A phenylalanine on one of the target's helices sits in the middle of this binding site, with a helical face to one side and a proline-bearing loop to the other. The target is a DUF3885 domain-containing protein from Pseudomonadota, possibly just one domain of it, and the design is a 69-residue helical minibinder. Every structure and every verdict on binding here is a prediction from a modelled interface, not a measurement.

Target sequence: MLESTSMIEQAFQVFGKNSFQNAIFYSNQQCLRFELSEGSEEASYVKMFTSALNKSTQIIDTIFEKSEKISICFAFPGDSYLSNFSVFKELKELQIDIPKNNFKLREWVEDDEWNRNYLFFNINKSELHKIIFGKLGTELGIKPSFWFDLYIYDINLGVLVHPYDDRGMDVVGTNKFMIKRLYKQYHSSLLDYDVNVMREWFGAL

Starting binder: DPQERFDRLFRELLREVTRLEQHPDYAAAERGTASPEALAEIRKIERRIEELLEELMPAFKAIYDEGRQ

Backbone model:
């Protein structure tokens, strides 16, 4: 029986552990990288934030349109209770109810010489917009916000989204039909620097 | 209900951002070549976006404060 397989083990089996790390576009194949905020040097924080919020929400809502529950992974460094306390404080500010059926993993990262902590749980789709708001506001100083890494996925759909800040967002997964559809539908939002790689994977429009 | 107010403001904000970015004279307004009528319309949308964001931040915090009670 697979009843004892943890949410973490299932997520790592479907997406690979490297999809819950940094820079996941470059460690995956047939995936997408979107540019969220288009910054001239003179763009105001308001324009940067609201543009990024609009683009990310449109794409994320499209991906999870039929999802009833969405899975979240938060990842953060640290060895101490103070690091955990900061994360729990910010989670409370986001009004996210962490369900009893949550999963935690602590992993020593040799190259960084400290731990990477993972917190996995499910949310209702109604909680998504608060989480997107909090993540995209961090580098722009818009509150409430949180500093830890965010991964949003539906394991049955086979798609994972990683908005890493207000500038960009990666989409990876096993559902290559949906990913190719997103490539086509949101082509104008793809990051120019990486668009040639994505064109090699998915073809011309 | 604080959650409902947040959701309403969030959706309204995104509608106004879409309206701004899809405005036919938006590029001209950024270059300073838009007609006075187009520029006034764009500035009104921009002010509305700023107002919605300023309301949205405390609406988010109101959800948090209620949840602590």
């Amino acid at each position: 029986m697979l009843e004892s397989t943890s949410m973490i083990e299932q997520a790592f089996q479907v997406f690979g552990k490297n999809s819950f790390q940094n820079a996941i576009f470059y460690s995956n194949q047939q995936c997408l990288r979107f540019e969220l905020s288009e910054g001239s040097e003179e763009a105001s924080y308001v324009k940067m934030f609201t543009s990024a919020l609009n683009k990310s929400t449109q794409i994320i809502d499209t991906i999870f349109e039929k999802s009833e529950k969405i899975s979240i992974c938060f990842a953060f460094p640290g060895d101490s209770y103070l690091s955990n306390f900061s994360v729990f404080k910010e989670l409370k500010e986001l009004q996210i109810d962490i369900p009893k059926n949550n999963f935690k993993l602590r992993e020593w990262v040799e190259d960084d010489e400290w731990n990477r902590n993972y917190l996995f749980f499910n949310i209702n789709k109604s909680e998504l917009h608060k989480i997107i708001f909090g993540k995209l506001g961090t580098e722009l100083g818009i509150k409430p916000s949180f500093w830890f890494d965010l991964y949003i996925y539906d394991i049955n759909l086979g798609v994972l989204v990683h908005p890493y800040d207000d500038r960009g967002m990666d989409v990876v997964g096993t559902n290559k039909f949906m990913i190719k559809r997103l490539y086509k539908q949101y082509h104008s939002s793809l990051l120019d620097y990486d668009v040639n790689v994505m064109r090699e994977w998915f073809g011309a429009l | 209900d604080p959650q409902e107010r947040f959701d309403r403001l969030f959706r309204e904000l995104l509608r106004e951002v879409t309206r701004l970015e899809q405005h036919p004279d938006y590029a001209a307004a950024e270059r300073g070549t838009a007609s006075p009528e187009a520029l006034a319309e764009i500035r009104k949308i921009e002010r509305r976006i700023e107002e919605l964001l300023e309301e949205l931040m405390p609406a988010f915090k109101a959800i948090y404060d209620e949840g602590r009670q």

At the start, the binder's first helix lies along target T50, L53, N54 and T57 and reaches H129 and K130. Its third helix covers target F133 and the loop from I142 to P144. Each candidate makes replacements in the running best, initially this starting binder.

The first candidate, L13→F + L56→Q + K61→E, scores far below the start. Binder L13 originally rests against target T50, L56 against F133 and K61 against P144. The variant cannot be placed reliably on the target. Added bulk near T50 or a polar amide beside F133 could be responsible, as could the charge reversal.

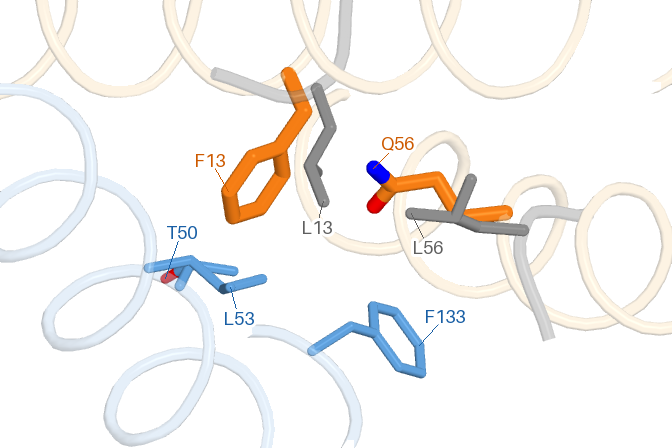
L13→F and L56→Q near target T50, L53 and F133, with old side chains in gray, new ones in orange and target residues in blue. Dashes in these pictures mark polar contacts in a single prediction; the text follows the consensus of the predictions, so the two can differ.

Q3→N + F10→Y outperforms the start in silico. In the first helix, Q3 only grazes the target, whereas N3 hydrogen-bonds to target Q95 and K130. Y10 keeps the old ring's contacts with target L53, T57 and H129, reaches F133 and adds a hydrogen bond to T57. Gaining polar partners while preserving aromatic packing is a plausible benefit, though neither replacement is tested alone. Both are carried forward.

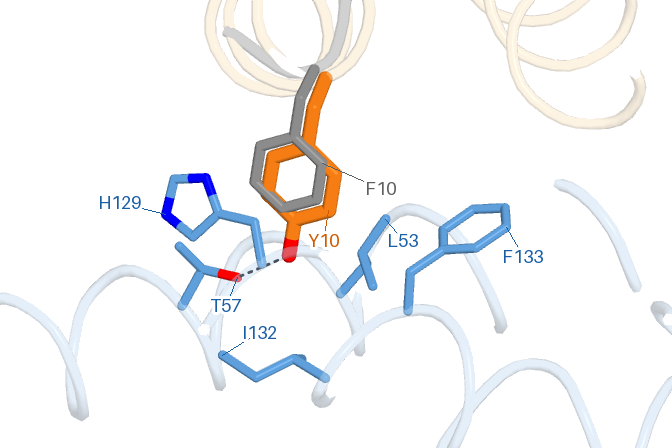
F10→Y among target L53, T57, H129, I132 and F133.

With F6→Y + D7→N, the modelled interface deteriorates sharply. Binder F6 lies against target H129, K130 and F133, and Y6 loses the F133 contact. N7 gains a hydrogen bond to H129, which D7 hardly reaches, but binder N3 and T18 lose theirs to target Q95 and Q58. The extra hydroxyl may shift the first helix, although the change at position 7 could also contribute.

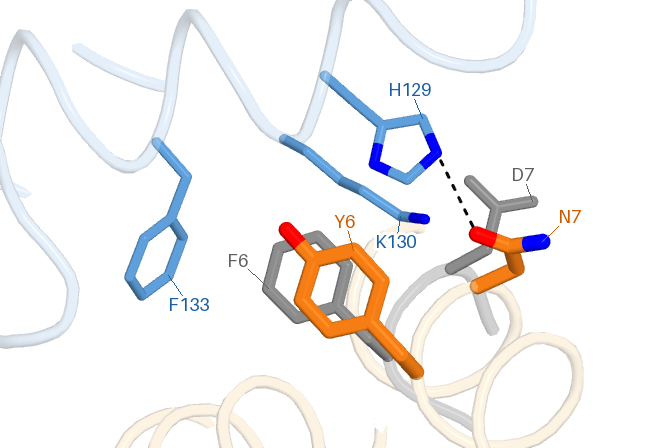
F6→Y and D7→N beside target H129, K130 and F133.

F6→I + L56→I scores far below the running best. Both original side chains touch target F133, from the first and third helices respectively, and the variant has no dependable modelled position. Isoleucine is still hydrophobic, so shape may be the issue: it branches close to the backbone and lacks a ring's flat face.

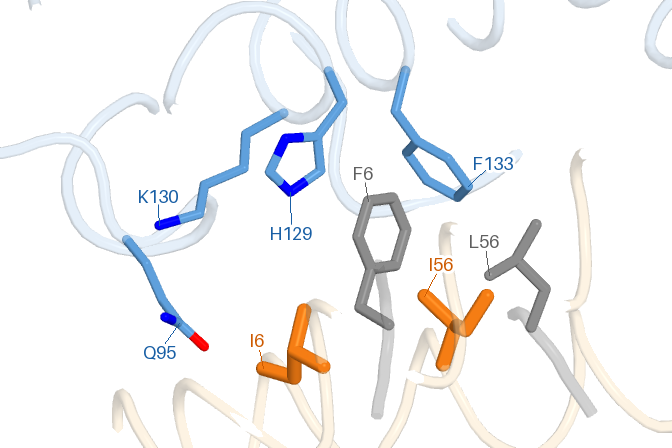
F6→I and L56→I near target Q95, H129, K130 and F133.

On its own, F60→I underperforms in silico. From the third helix, the F60 ring spans target K130, F133, G134, K143 and P144, while I60 meets only L94 and F133. The smaller side chain apparently cannot bridge the target's helix and loop as fully, and F60 stays.

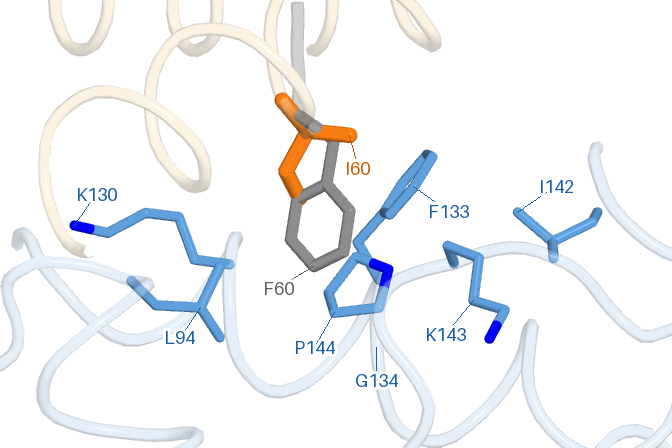
F60→I amid target L94, K130, F133, G134 and the I142 to P144 loop.

F6→H + L14→A is expected to hurt badly. It puts a more polar ring where F6 meets target H129, K130 and F133, and trims the leucine that lies over target L53, N54 and T57. No trustworthy complex emerges, so contacts cannot tell us which loss matters.

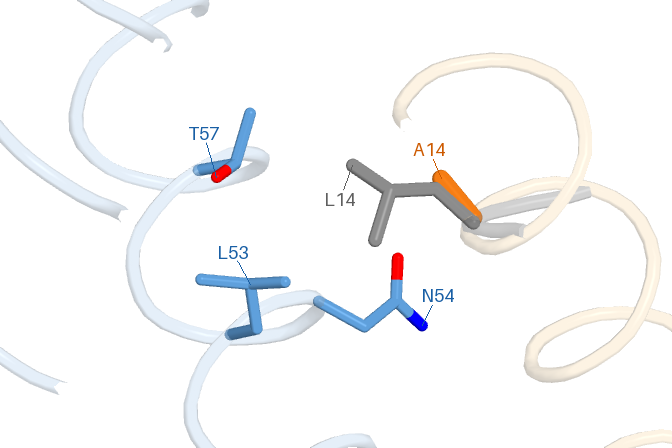
L14→A near target L53, N54 and T57, with the variant laid onto the earlier design's pose.

With M57→K, the modelled interface improves. Both side chains lean from the third helix onto target I142, and lysine's long carbon stem can plausibly stand in for methionine while its charge stays in water. The contacts do not explain the gain, and a few with target Q95 and Q58 even disappear elsewhere. K57 joins the running best.

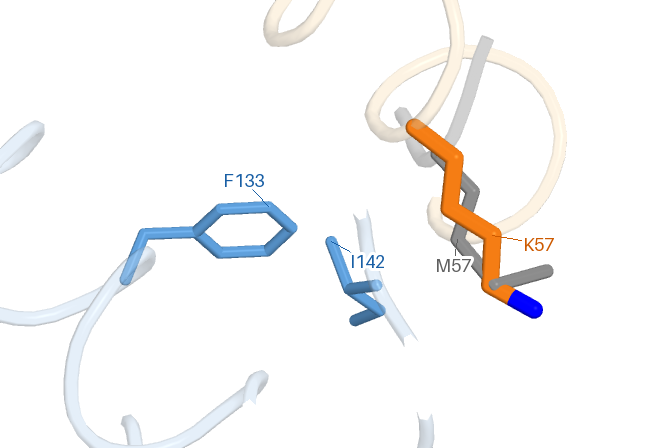
M57→K next to target F133 and I142.

P2→V + K61→Q + Y64→A scores above that design. V2 brushes target Q95 where proline had no steady partner, and position 61 remains at the fringe of the target loop. A64 keeps the tyrosine's contact with target P144 but gives up L94 and Q95. Meanwhile binder F60 picks up L94, and N3 and T18 regain their hydrogen bonds to target Q95 and Q58. Removing a bulky ring may let its neighbours settle, but the credit belongs to the set, and all three replacements are kept.

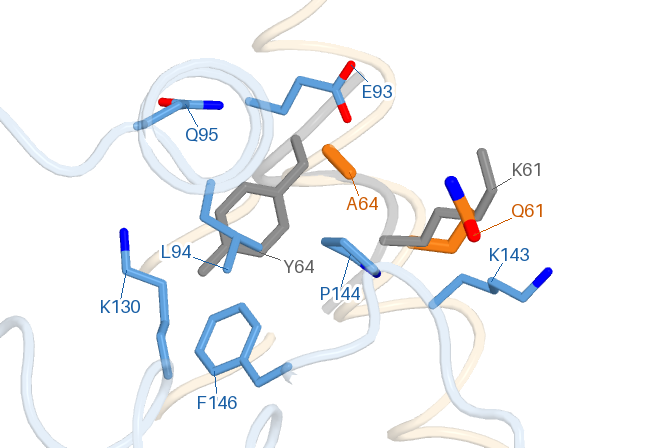
Y64→A and K61→Q near target E93, L94, Q95, K143 and P144.

L14→N scores about level with the running best. The leucine's contacts with target L53 and T57 go, while asparagine stays against N54 and hydrogen-bonds to its backbone. On this partly polar patch the trade appears even, and L14 is retained.

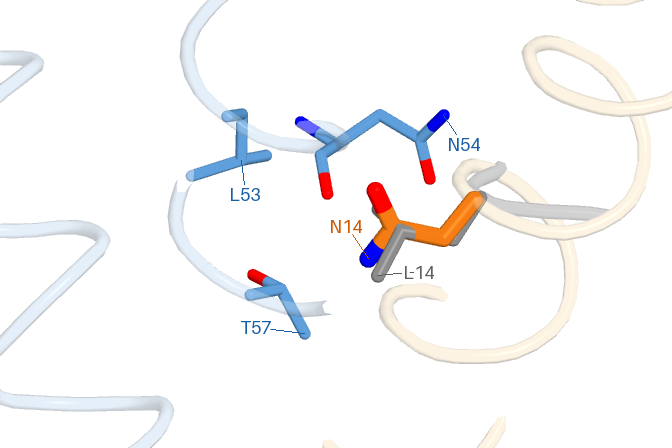
L14→N facing target L53, N54 and T57.

E50→L + F60→L underperforms heavily in silico. In the third helix, L50 settles against target V46, which the glutamate scarcely reaches. L60 holds on to target L94, F133 and P144 but loses K130, G134, I142 and K143. That resembles the earlier isoleucine result, though a cost from L50 cannot be excluded.

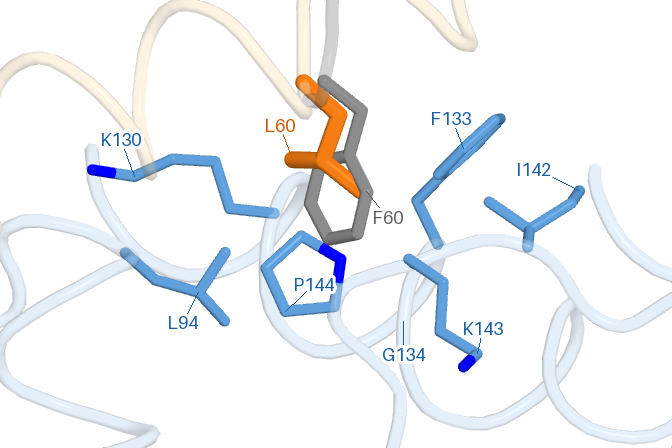
F60→L among target L94, K130, F133, G134 and the I142 to P144 loop.

D1→S + D7→L + F60→Y leaves the modelled interface about as good as before. Position 1 has no steady partner either way, and L7 swaps a hydrogen bond to target H129 for nonpolar contact with it. Y60 keeps most of the phenylalanine's neighbours, losing target K130 and G134 but hydrogen-bonding to the backbone of P144. None of these is adopted.

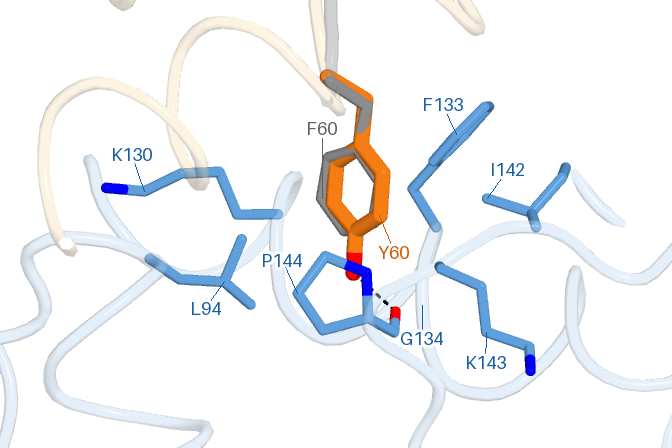
F60→Y with target L94, K130, F133, G134 and P144.

F6→T + L13→Y + A64→Y scores far below the running best. It removes the ring beside target H129, K130 and F133, and adds large rings at the positions facing target T50 and P144. The variant's placement is too uncertain to separate lost packing from possible crowding.

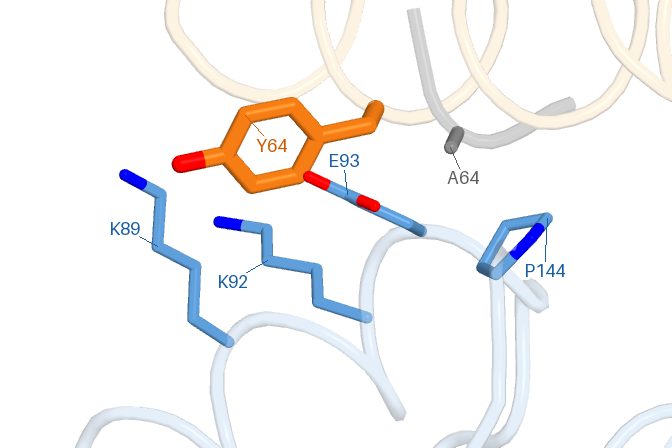
A64→Y near target K89, K92, E93 and P144.

Together, D7→L + L14→N are expected to make little difference. L7 again lies against target H129 in place of a hydrogen bond, N14 keeps only target N54, and binder L53 slips off F133. Both first-helix positions seem to tolerate a change in polarity, and the running best stands.

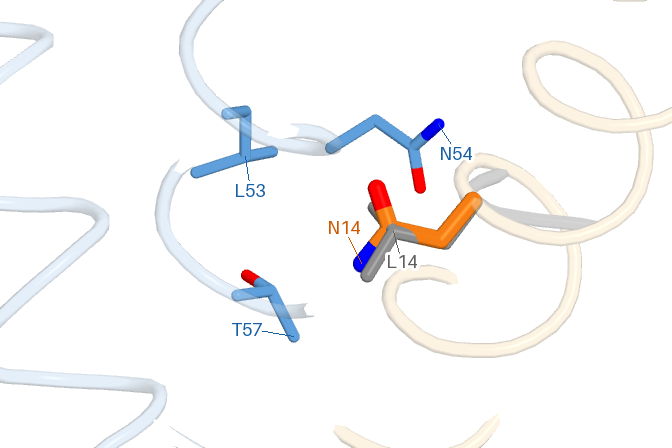
L14→N alongside target L53, N54 and T57.

When the binder takes L53→Q, the modelled interface deteriorates severely. This third-helix leucine nestles among target V46, F49 and F133. Glutamine instead turns to target T50 and hydrogen-bonds there, while binder L14, V17 and T18 each lose a contact. The likely lesson is that a new hydrogen bond does not repay abandoning a hydrophobic patch.

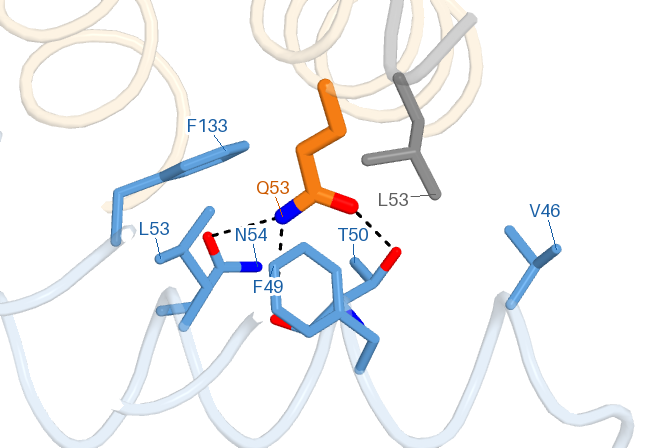
Binder L53→Q near target V46, F49, T50 and F133.

F60→Y alone scores on a par with the running best. The ring still covers target L94, F133 and the loop, and its hydrogen bond to the P144 backbone seems to offset the loss of K130 and G134. Either aromatic appears to fit, and F60 remains.

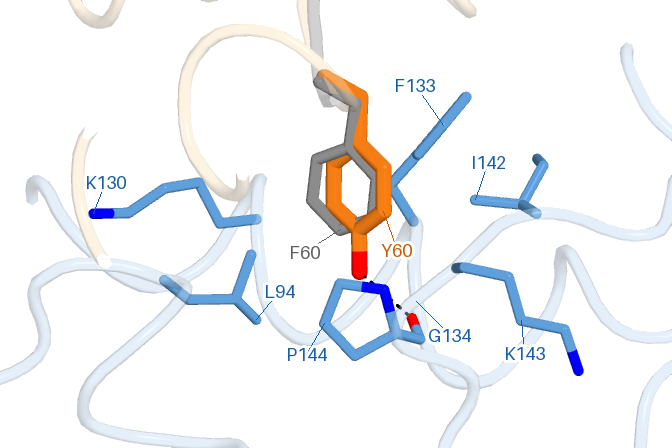
F60→Y amid target L94, K130, F133, G134 and the I142 to P144 loop.

F60→I, now made in the running best that carries K57 and A64, underperforms by a wide margin in silico. Isoleucine retains target L94, F133 and P144 but misses K130, G134, I142 and K143. Binder N3, F6 and I63 also lose contacts, which suggests that the ring helps seat its neighbours.

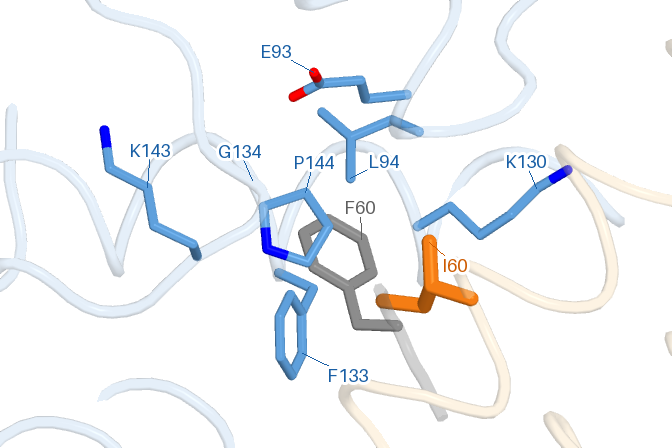
F60→I near target E93, L94, K130, F133, G134, K143 and P144.

The overall best design carries P2→V + Q3→N + F10→Y + M57→K + K61→Q + Y64→A. It scores far above the start, and its interface is predicted with confidence.

Final binder: DVNERFDRLYRELLREVTRLEQHPDYAAAERGTASPEALAEIRKIERRIEELLEELKPAFQAIADEGRQ

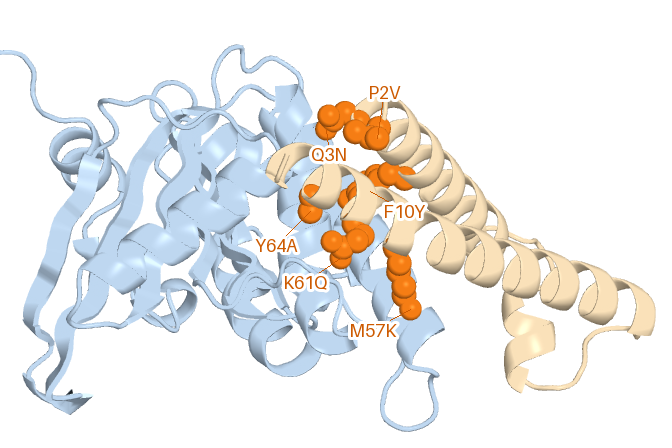
The whole final complex, with the target in pale blue, the binder in pale orange and side chains that differ from the start as orange spheres.

The predictions favor a binder that surrounds target F133 with well-fitted hydrophobic side chains, here F6, Y10, L53, L56 and F60. The clearest preferences are an aromatic ring at binder position 60, phenylalanine or tyrosine, to span the target's helix and loop, and leucine over glutamine at position 53. F6, L13 and L56 also look worth keeping, since every candidate altering them fares much worse, although none is altered alone.

Around that core, the models favor N3 and Y10 as a pair, hydrogen-bonding to target Q95, K130 and T57, along with lysine at 57 and a small A64 in company with V2 and Q61. Binder positions 7 and 14 are more forgiving, accepting aspartate or leucine and leucine or asparagine, respectively. The predictions argue against trading the ring at 60 for a branched aliphatic side chain, and against giving up packing around target F133 for the sake of a hydrogen bond.